The target was a NUDIX domain-containing protein from Rhodobacterales.

Target sequence: MIYKACPVALHPDGAPRRVPVFEHPLAGLQLVKGTVRAGEDPTRAAARELFEESGLETRAAIPLGQSDGIVAGERWHFALCRIAPPVRERWQHHCADDGGHLFKFHWIALDEPSDLPAPFDAALAQMRALL

Starting nanobody, numbered sequentially along the chain: EVQLVESGGGLVQAGGSLRLSCVASGITAGRLVMAWYRQPPGNERDWVATITVRNKQYADSVKGRFTVSRDNAKNTLYLQMNSLEPEDTATYYCWDFHYDIWGQGTLVTVSS

Co-folded model of the target and the binder:
Amino acid sequence: MIYKACPVALHPDGAPRRVPVFEHPLAGLQLVKGTVRAGEDPTRAAARELFEESGLETRAAIPLGQSDGIVAGERWHFALCRIAPPVRERWQHHCADDGGHLFKFHWIALDEPSDLPAPFDAALAQMRALL
Amino acid sequence: EVQLVESGGGLVQAGGSLRLSCVASGITAGRLVMAWYRQPPGNERDWVATITVRNKQYADSVKGRFTVSRDNAKNTLYLQMNSLEPEDTATYYCWDFHYDIWGQGTLVTVSS
Repeated sequence: MIYKACPVALHPDGAPRRVPVFEHPLAGLQLVKGTVRAGEDPTRAAARELFEESGLETRAAIPLGQSDGIVAGERWHFALCRIAPPVRERWQHHCADDGGHLFKFHWIALDEPSDLPAPFDAALAQMRALL
Repeated sequence: EVQLVESGGGLVQAGGSLRLSCVASGITAGRLVMAWYRQPPGNERDWVATITVRNKQYADSVKGRFTVSRDNAKNTLYLQMNSLEPEDTATYYCWDFHYDIWGQGTLVTVSS
């Protein structure tokens, strides 16, 4: 069983509910997620991955729940991450993973259809179900 | 003004039950992501339970014993605590995710 953390970072203005997505230069549109380290609290892992991949700082994070239905053989822990204003509507962030990549971020509406590919479409649906 | 006020704490023997209340003012509790935390004496504040519009989540240490709920008409969040153990002794706090505010806390002491 591989453990993943998926931060649910809600835009602070509250309505409509929005989460960040990014364009990976090689892999396309994604949600932030990452592997939980051995001995690491999954909620802390979600906040850590959010910061590492997007630069967004988490003021507070709480567990929302988990799912085994996103990717076979993986358990995804979802954590709600409070982001303090002000936030940018679009930004770029250099992530050191895989030799370093420039991720281009923007917000999508949580409750509307998205262009996210699998497995991120399933992850977004799980975020809706947990909120 | 947004305020959270906890109540219902007290002394209880092991195996007993208590219901904590958190009254919210200046906000509507039914739309909130809210949580219960607890701080055991001399320790850090630990997450206990979360309630959202659609879901409830619990720390492993309290699953099956504690239930979080809300009453929108009274703008109140509850924590029903059953089968209490001495390790549940702590000051219990409610917390609102959106406003990032805490109540002042209510002390629960579980004696053996």

All structures and effects on binding were predicted by computation, and none was measured.

Carrying F97Y in CDR3, the nanobody formed a predicted interaction that matched that of the starting design. Phe97 had rested against target Leu80, Cys81 and Arg82, with a hydrogen bond from its backbone to Arg82. Tyr97 kept all of this except the Cys81 contact, so the added hydroxyl seemed tolerated. The starting design remained the template, meaning the best design so far, on which the next was built and judged.

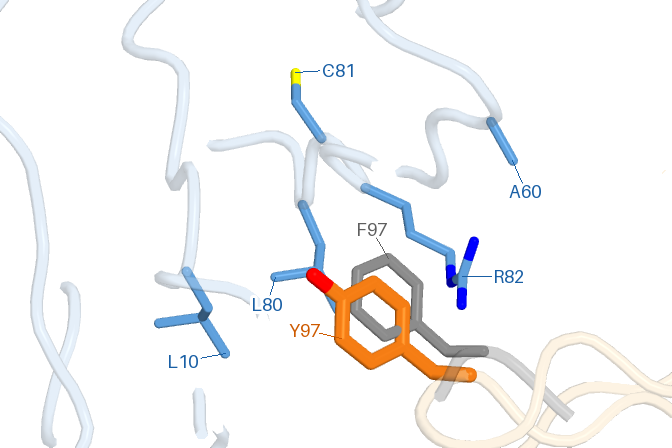
F97Y near target Leu80, Cys81 and Arg82, with the old side chain in gray, the new one in orange and target residues in blue. Here and below, any dashes link polar atoms that lie close in one sampled model; only those that persist from model to model count as bonds in the text.

F97L with D100G was expected to weaken binding greatly. The pair removed both the aromatic ring at 97 and the CDR3 carboxylate that had formed salt bridges with target Arg59 and Arg82. No reliable binding mode emerged, and this design could not separate the two effects.

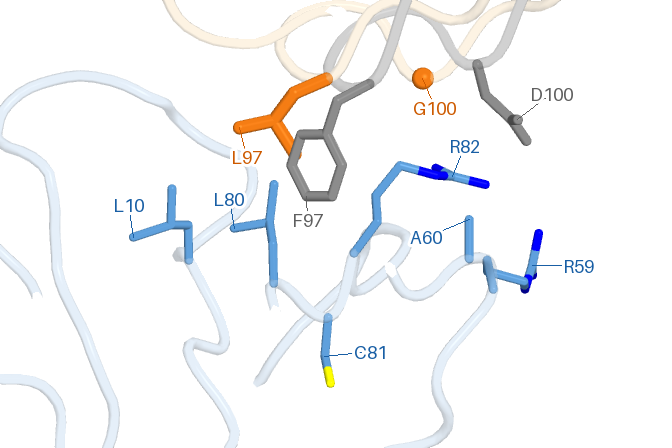
F97L and D100G near target Arg59, Leu80, Cys81 and Arg82.

With F97L alone, the nanobody again ended up a far weaker predicted binder, with no dependable placement on the target. Losing the ring was therefore sufficient. Leucine is hydrophobic too, but probably lacked the broad, flat face that phenylalanine and tyrosine offered to Leu80 and Arg82.

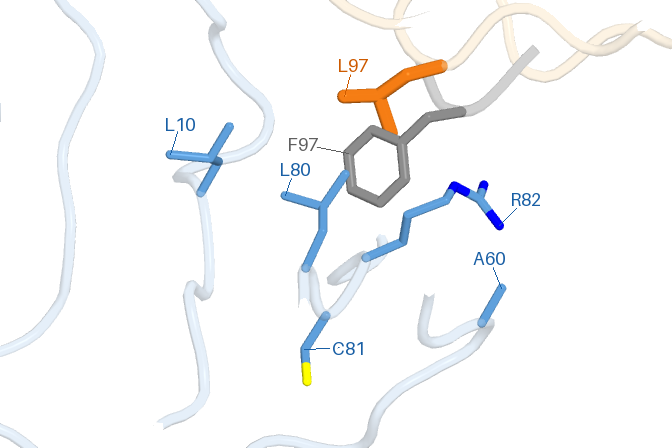
F97L near target Leu80, Cys81 and Arg82.

For Q57V in CDR2, the model expected binding to rise. Gln57 had lain against target Leu64 and Gly65 and hydrogen-bonded to the Leu64 backbone. Val57 gave up that bond but kept the packing, while binder Thr50 gained a hydrogen bond to the backbone of target Pro63. A compact side chain may have let CDR2 settle better against this strand. This design became the template.

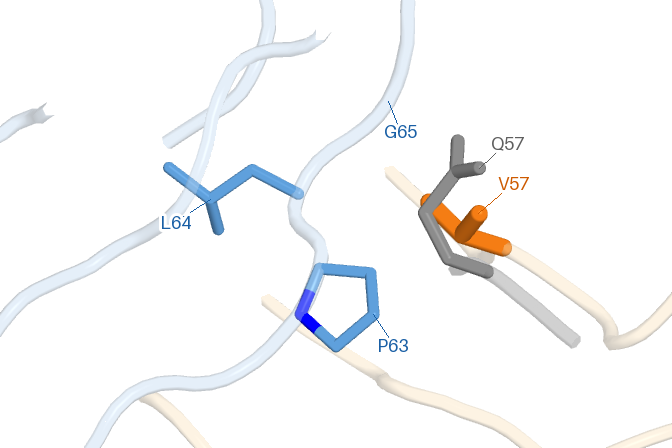
Q57V near target Pro63, Leu64 and Gly65.

On this prediction, T50F in CDR2 made binding much weaker. Phe50 touched target Ile62 and Pro63 but could not reproduce the threonine's hydrogen bond to Pro63. Binder Val57 also lost Leu64 and Gly65, and Asn55 lost its contact with target Leu130, suggesting that the bulky ring pushed the loop away.

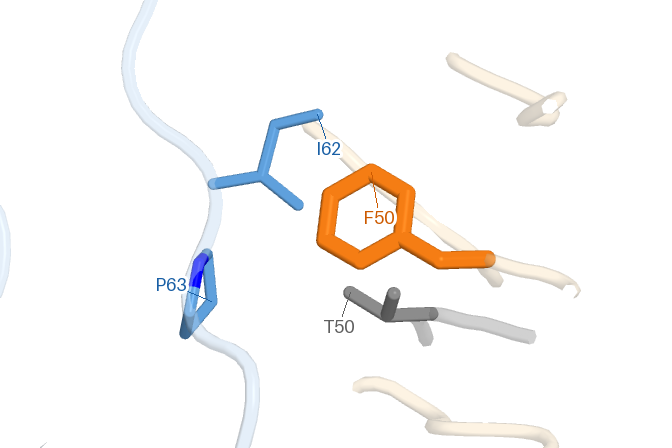
T50F near target Ile62 and Pro63.

Following V33A in CDR1 together with F97Y, the target was predicted to be bound better than by the template. Val33 had pressed on target Leu80, whereas Ala33 only grazed it and Ile62. Tyr97 lay against Leu80 and Arg82, framework Tyr37 reached Ile62, and Asp100 regained an Arg59 salt bridge absent from the template. Since F97Y alone had been neutral earlier, the gain probably involved Ala33, perhaps in making room for the tyrosine, but V33A was not tested alone. Both substitutions were carried forward.

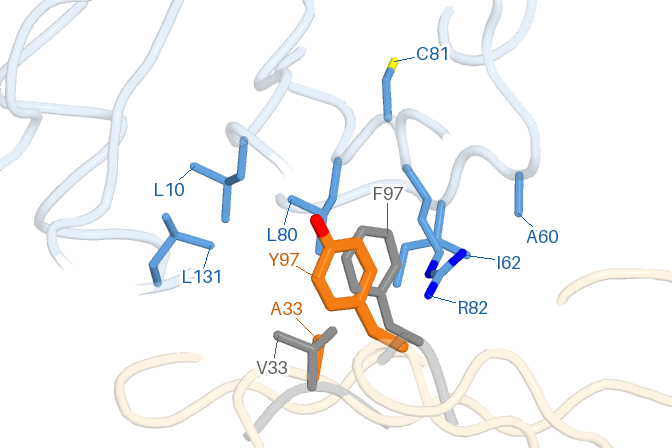
V33A and F97Y near target Ile62, Leu80 and Arg82.

With L32E in CDR1 and Y99R in CDR3, the modelled interaction was weaker than the template's. Leu32 had brushed target Leu10, Arg17, Leu80 and Leu131, while Glu32 made no lasting contact. Arg99, like the tyrosine before it, only skimmed Arg82, and the Asp100 salt bridge to Arg59 disappeared. An acid beside a mostly leucine patch or a positive charge near Arg82 could each have been responsible.

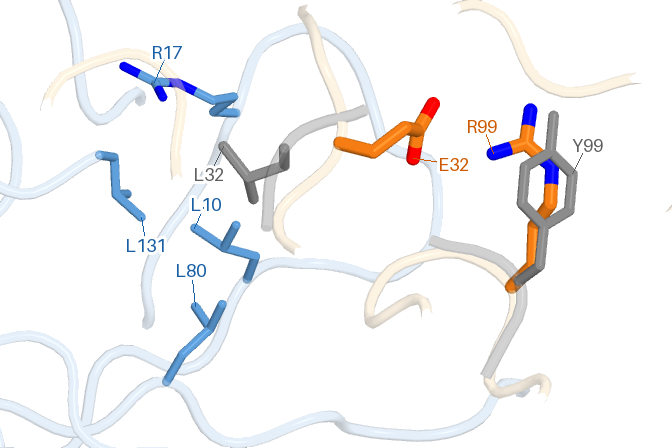
L32E and Y99R, with target Leu10, Arg17, Leu80 and Leu131.

W95Y, at the base of CDR3, was expected to improve binding. Trp95 had covered target Ala60 and Ile62, and the smaller Tyr95 touched only Ile62. Nearby, binder Tyr97 gained contact with Ile62 and hydrogen bonds to the backbone of Cys81 and Arg82, although Asp100 lost Arg59. Replacing the large indole may have let Tyr97 seat more fully. This design became the template.

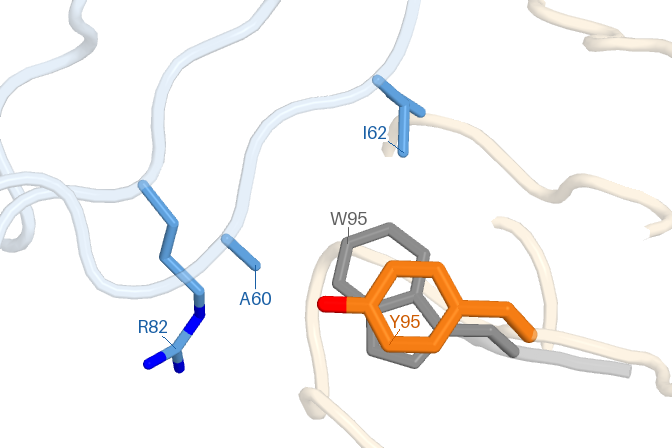
W95Y near target Ala60, Ile62 and Arg82.

With R54D in CDR2, the nanobody came out a weaker predicted binder. Arg54 had lain along target Ala129 and Leu131 and hydrogen-bonded to the Leu131 backbone, despite being close to the similarly charged Arg17. Asp54 removed that repulsion but scarcely reached Leu131. The long side chain's hold on the target's C-terminal end apparently mattered more than the charge of Arg17.

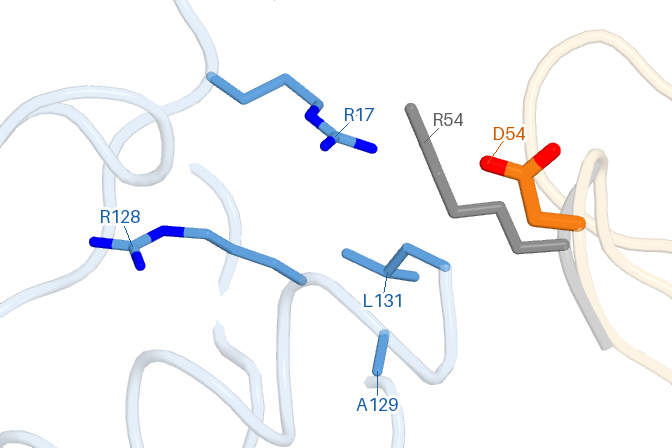
R54D near target Arg17, Ala129 and Leu131.

For D100L, the model expected binding to fall sharply. Leu100 still touched target Arg82 but could not form the aspartate's salt bridge, and the backbone of binder Tyr97 lost its hydrogen bond to the same arginine. The charge pair seemed to anchor CDR3 in a way that hydrophobic contact could not.

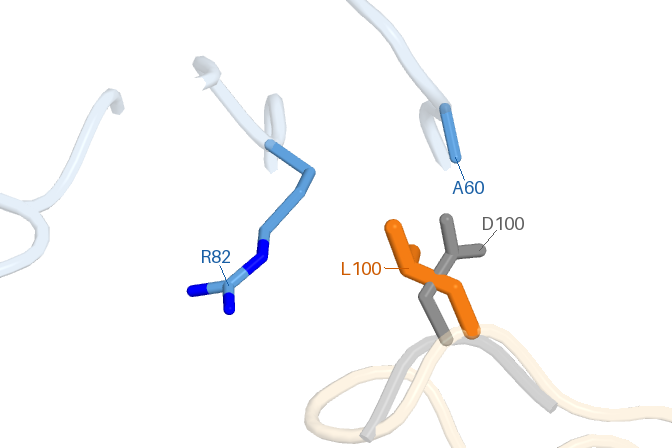
D100L near target Ala60 and Arg82.

V57H combined with Y97D made predicted binding far weaker. His57 hydrogen-bonded to the backbone of target Leu64 and Leu130 but left Gly65, and binder Asn55 shifted its bond from Leu64 to Ala129. Asp97 touched only Ile62, giving up Leu80 and the bonds to Cys81 and Arg82. The missing ring was a plausible cause, given F97L, but neither substitution was isolated.

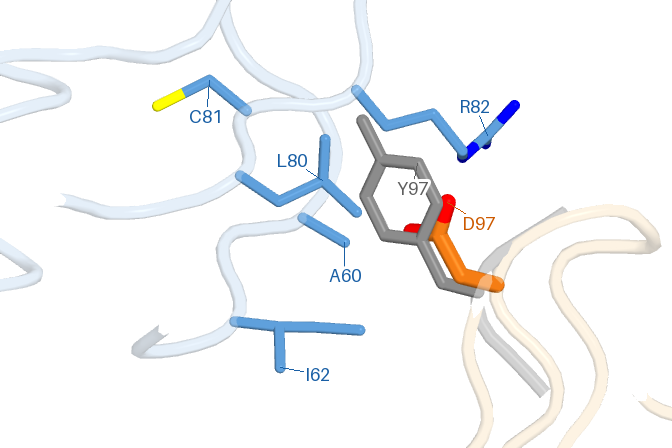
Y97D near target Ile62, Leu80, Cys81 and Arg82.

After L32F and T52V, the target was predicted to be bound less well than by the template. Phe32 met target Leu10 and Leu80, as Leu32 did in the template. In CDR2, Val52 kept the Leu131 contact but, having no hydroxyl, lost the threonine's hydrogen bond to the Leu130 backbone. Tyr97 also lost its bond to the Arg82 backbone, while Asp100 regained Arg59. The lost bonds may have explained the decline, which could not be assigned to either substitution.

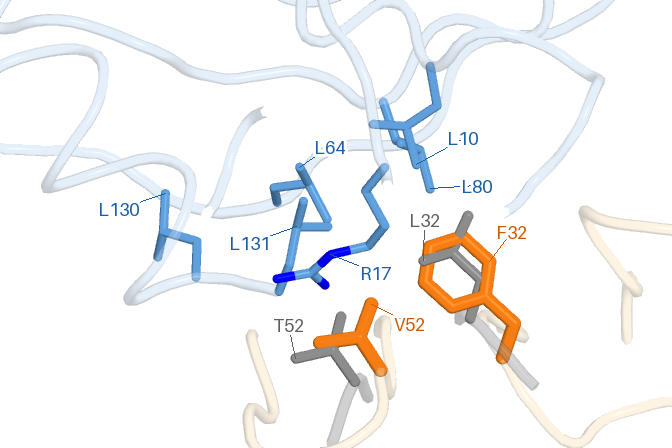
L32F and T52V near target Leu10, Leu80, Leu130 and Leu131.

Carrying Y95F, the nanobody formed a much weaker predicted interaction than the template did. Phe95 kept target Ile62 and added Ala60, but binder Val57 lost Gly65 and the Tyr97 backbone lost its bond to Arg82. The Tyr95 hydroxyl had shown no hydrogen bond to the target, so the contacts did not readily explain so large an effect. It may have helped to position CDR3.

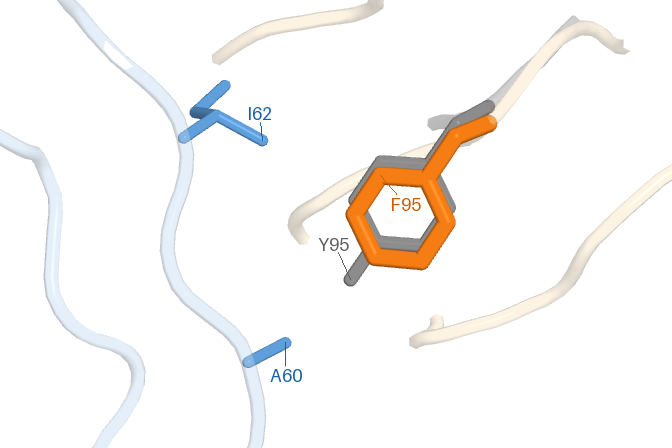
Y95F near target Ala60 and Ile62.

A33M was expected to leave binding about as it was. Met33 reached target Leu10, Leu80 and Leu131, where alanine had made little contact, and binder Tyr37 gained a bond to the Ala61 backbone. However, binder Leu32 lost Leu10, and both Asn55 and Val57 lost their hold on Leu64. The gains and losses appeared to cancel, and the template kept Ala33.

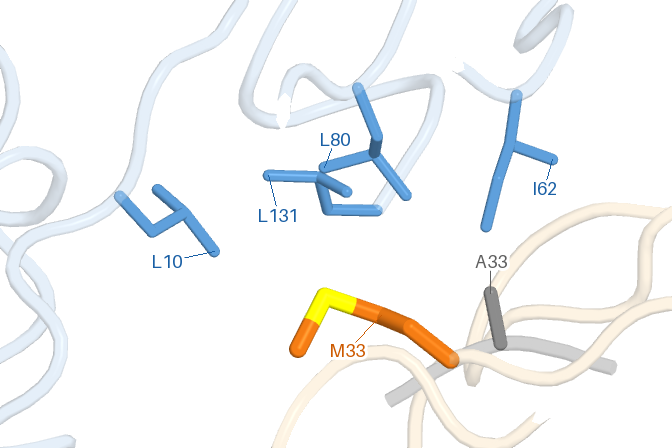
A33M near target Leu10, Ile62, Leu80 and Leu131.

V57Y left the nanobody a weaker binder in the model. Tyr57 kept the valine's contacts with target Leu64 and Gly65 and extended to Leu130, hydrogen-bonding to its backbone. Binder Thr52 lost its own bond to Leu130, and Thr50 lost its bond to Pro63. Despite new bonds from Tyr37 and Asn55, the larger side chain seemed to disrupt a better arrangement of CDR2.

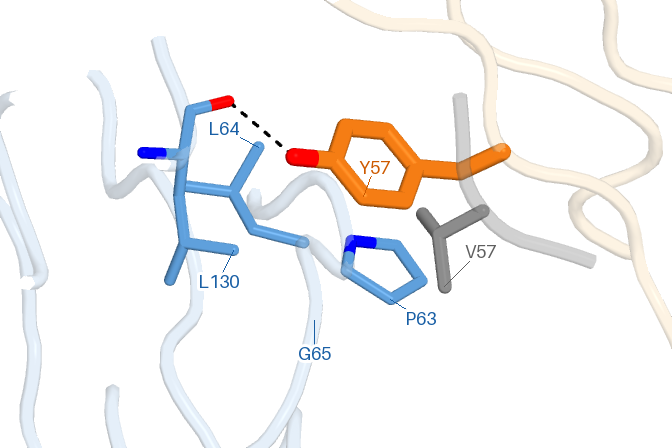
V57Y near target Pro63, Leu64, Gly65 and Leu130.

For N55W in CDR2, binding was predicted to fall. Asn55 had touched target Leu130 and hydrogen-bonded to the Leu64 backbone. Trp55 kept only the Leu130 contact, suggesting that extra hydrophobic surface did not make up for a small amide matched to an exposed strand backbone.

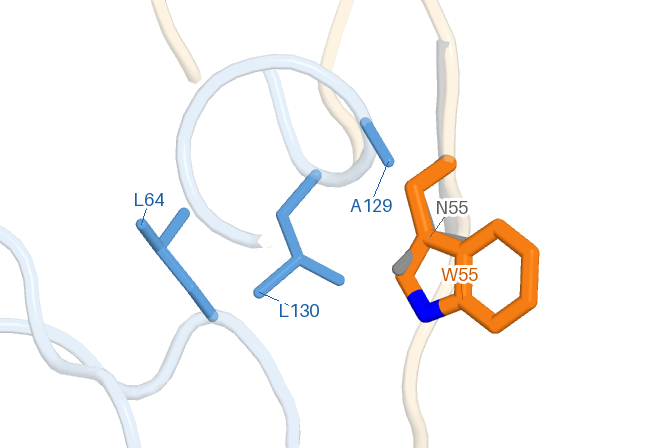
N55W near target Leu64, Ala129 and Leu130.

On this prediction, T50W with D100S made binding far weaker. The nanobody adopted a different pose, in which Trp50 lay on target Pro63 and Gly65 without the threonine's hydrogen bond, and Ser100 had no stable contact in place of the Arg82 salt bridge. The result agreed with T50F and D100L, although the share of each substitution was unknown.

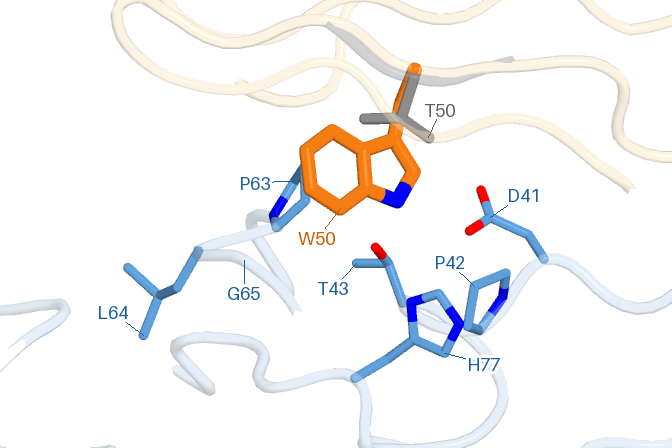
T50W, with the old binder laid onto the new pose, near target Pro63, Leu64 and Gly65.

Following T52M, the target was predicted to be bound far worse than by the template. Met52 touched target Leu64 and Leu131 but lacked the hydrogen bond to Leu130. Binder Arg54 lost its packing with Leu131, Asn55 moved its bond from Leu64 to Ala129, and Tyr37 traded Ile62 for the Ala61 backbone. Like valine, methionine removed the hydroxyl, and its length may have further displaced CDR2.

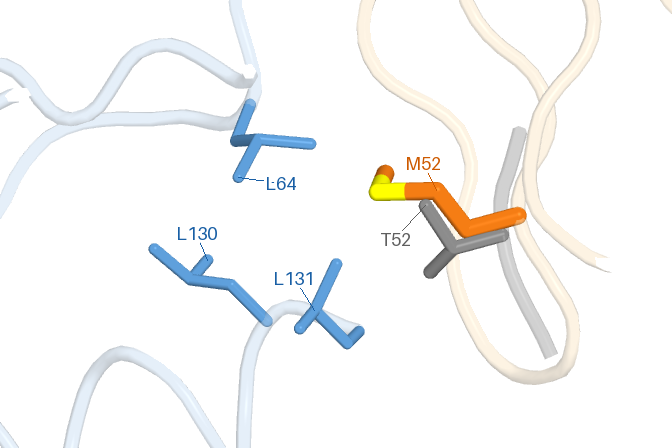
T52M near target Leu64, Leu130 and Leu131.

The best design overall carried V33A, Q57V, W95Y and F97Y. Its interface was modelled with confidence, and it was predicted to bind far better than the starting nanobody.

Final sequence: EVQLVESGGGLVQAGGSLRLSCVASGITAGRLAMAWYRQPPGNERDWVATITVRNKVYADSVKGRFTVSRDNAKNTLYLQMNSLEPEDTATYYCYDYHYDIWGQGTLVTVSS

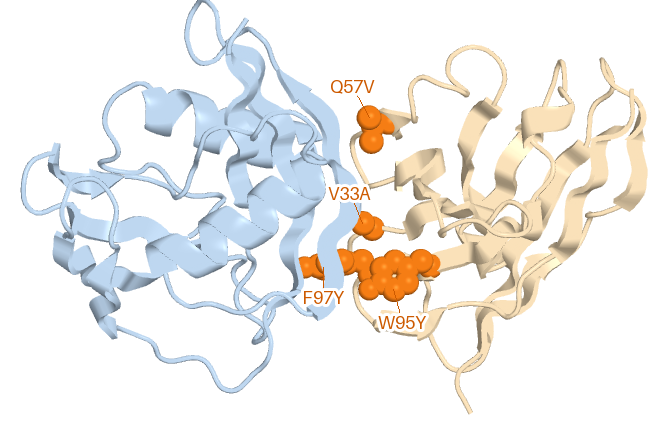
The final complex, with the target in pale blue, the binder in pale orange and side chains that differ from the start as orange spheres.

The predictions favored a binder that covered the target's hydrophobic strand residues while hydrogen-bonding to exposed backbone. In CDR3, they favored an aromatic ring at 97 against Ile62, Leu80 and Arg82, tyrosine over tryptophan or phenylalanine at 95, and an aspartate at 100 paired with Arg82. The Arg59 salt bridge appeared dispensable. In CDR2, they favored small polar side chains, with Thr50, Thr52 and Asn55 bonding to the backbone of Pro63, Leu130 and Leu64, respectively, along with the long Arg54 at Leu131 and a compact Val57 over Leu64 and Gly65. Framework Tyr37 and Trp47 and CDR1 Leu32 added hydrophobic contacts, and position 33 accepted either alanine or methionine. The changes to avoid, on these predictions, were bulky side chains at 50, 52, 55 or 57, an aspartate at 54, and loss of the ring at 97, the hydroxyl at 95 or the charge at 100.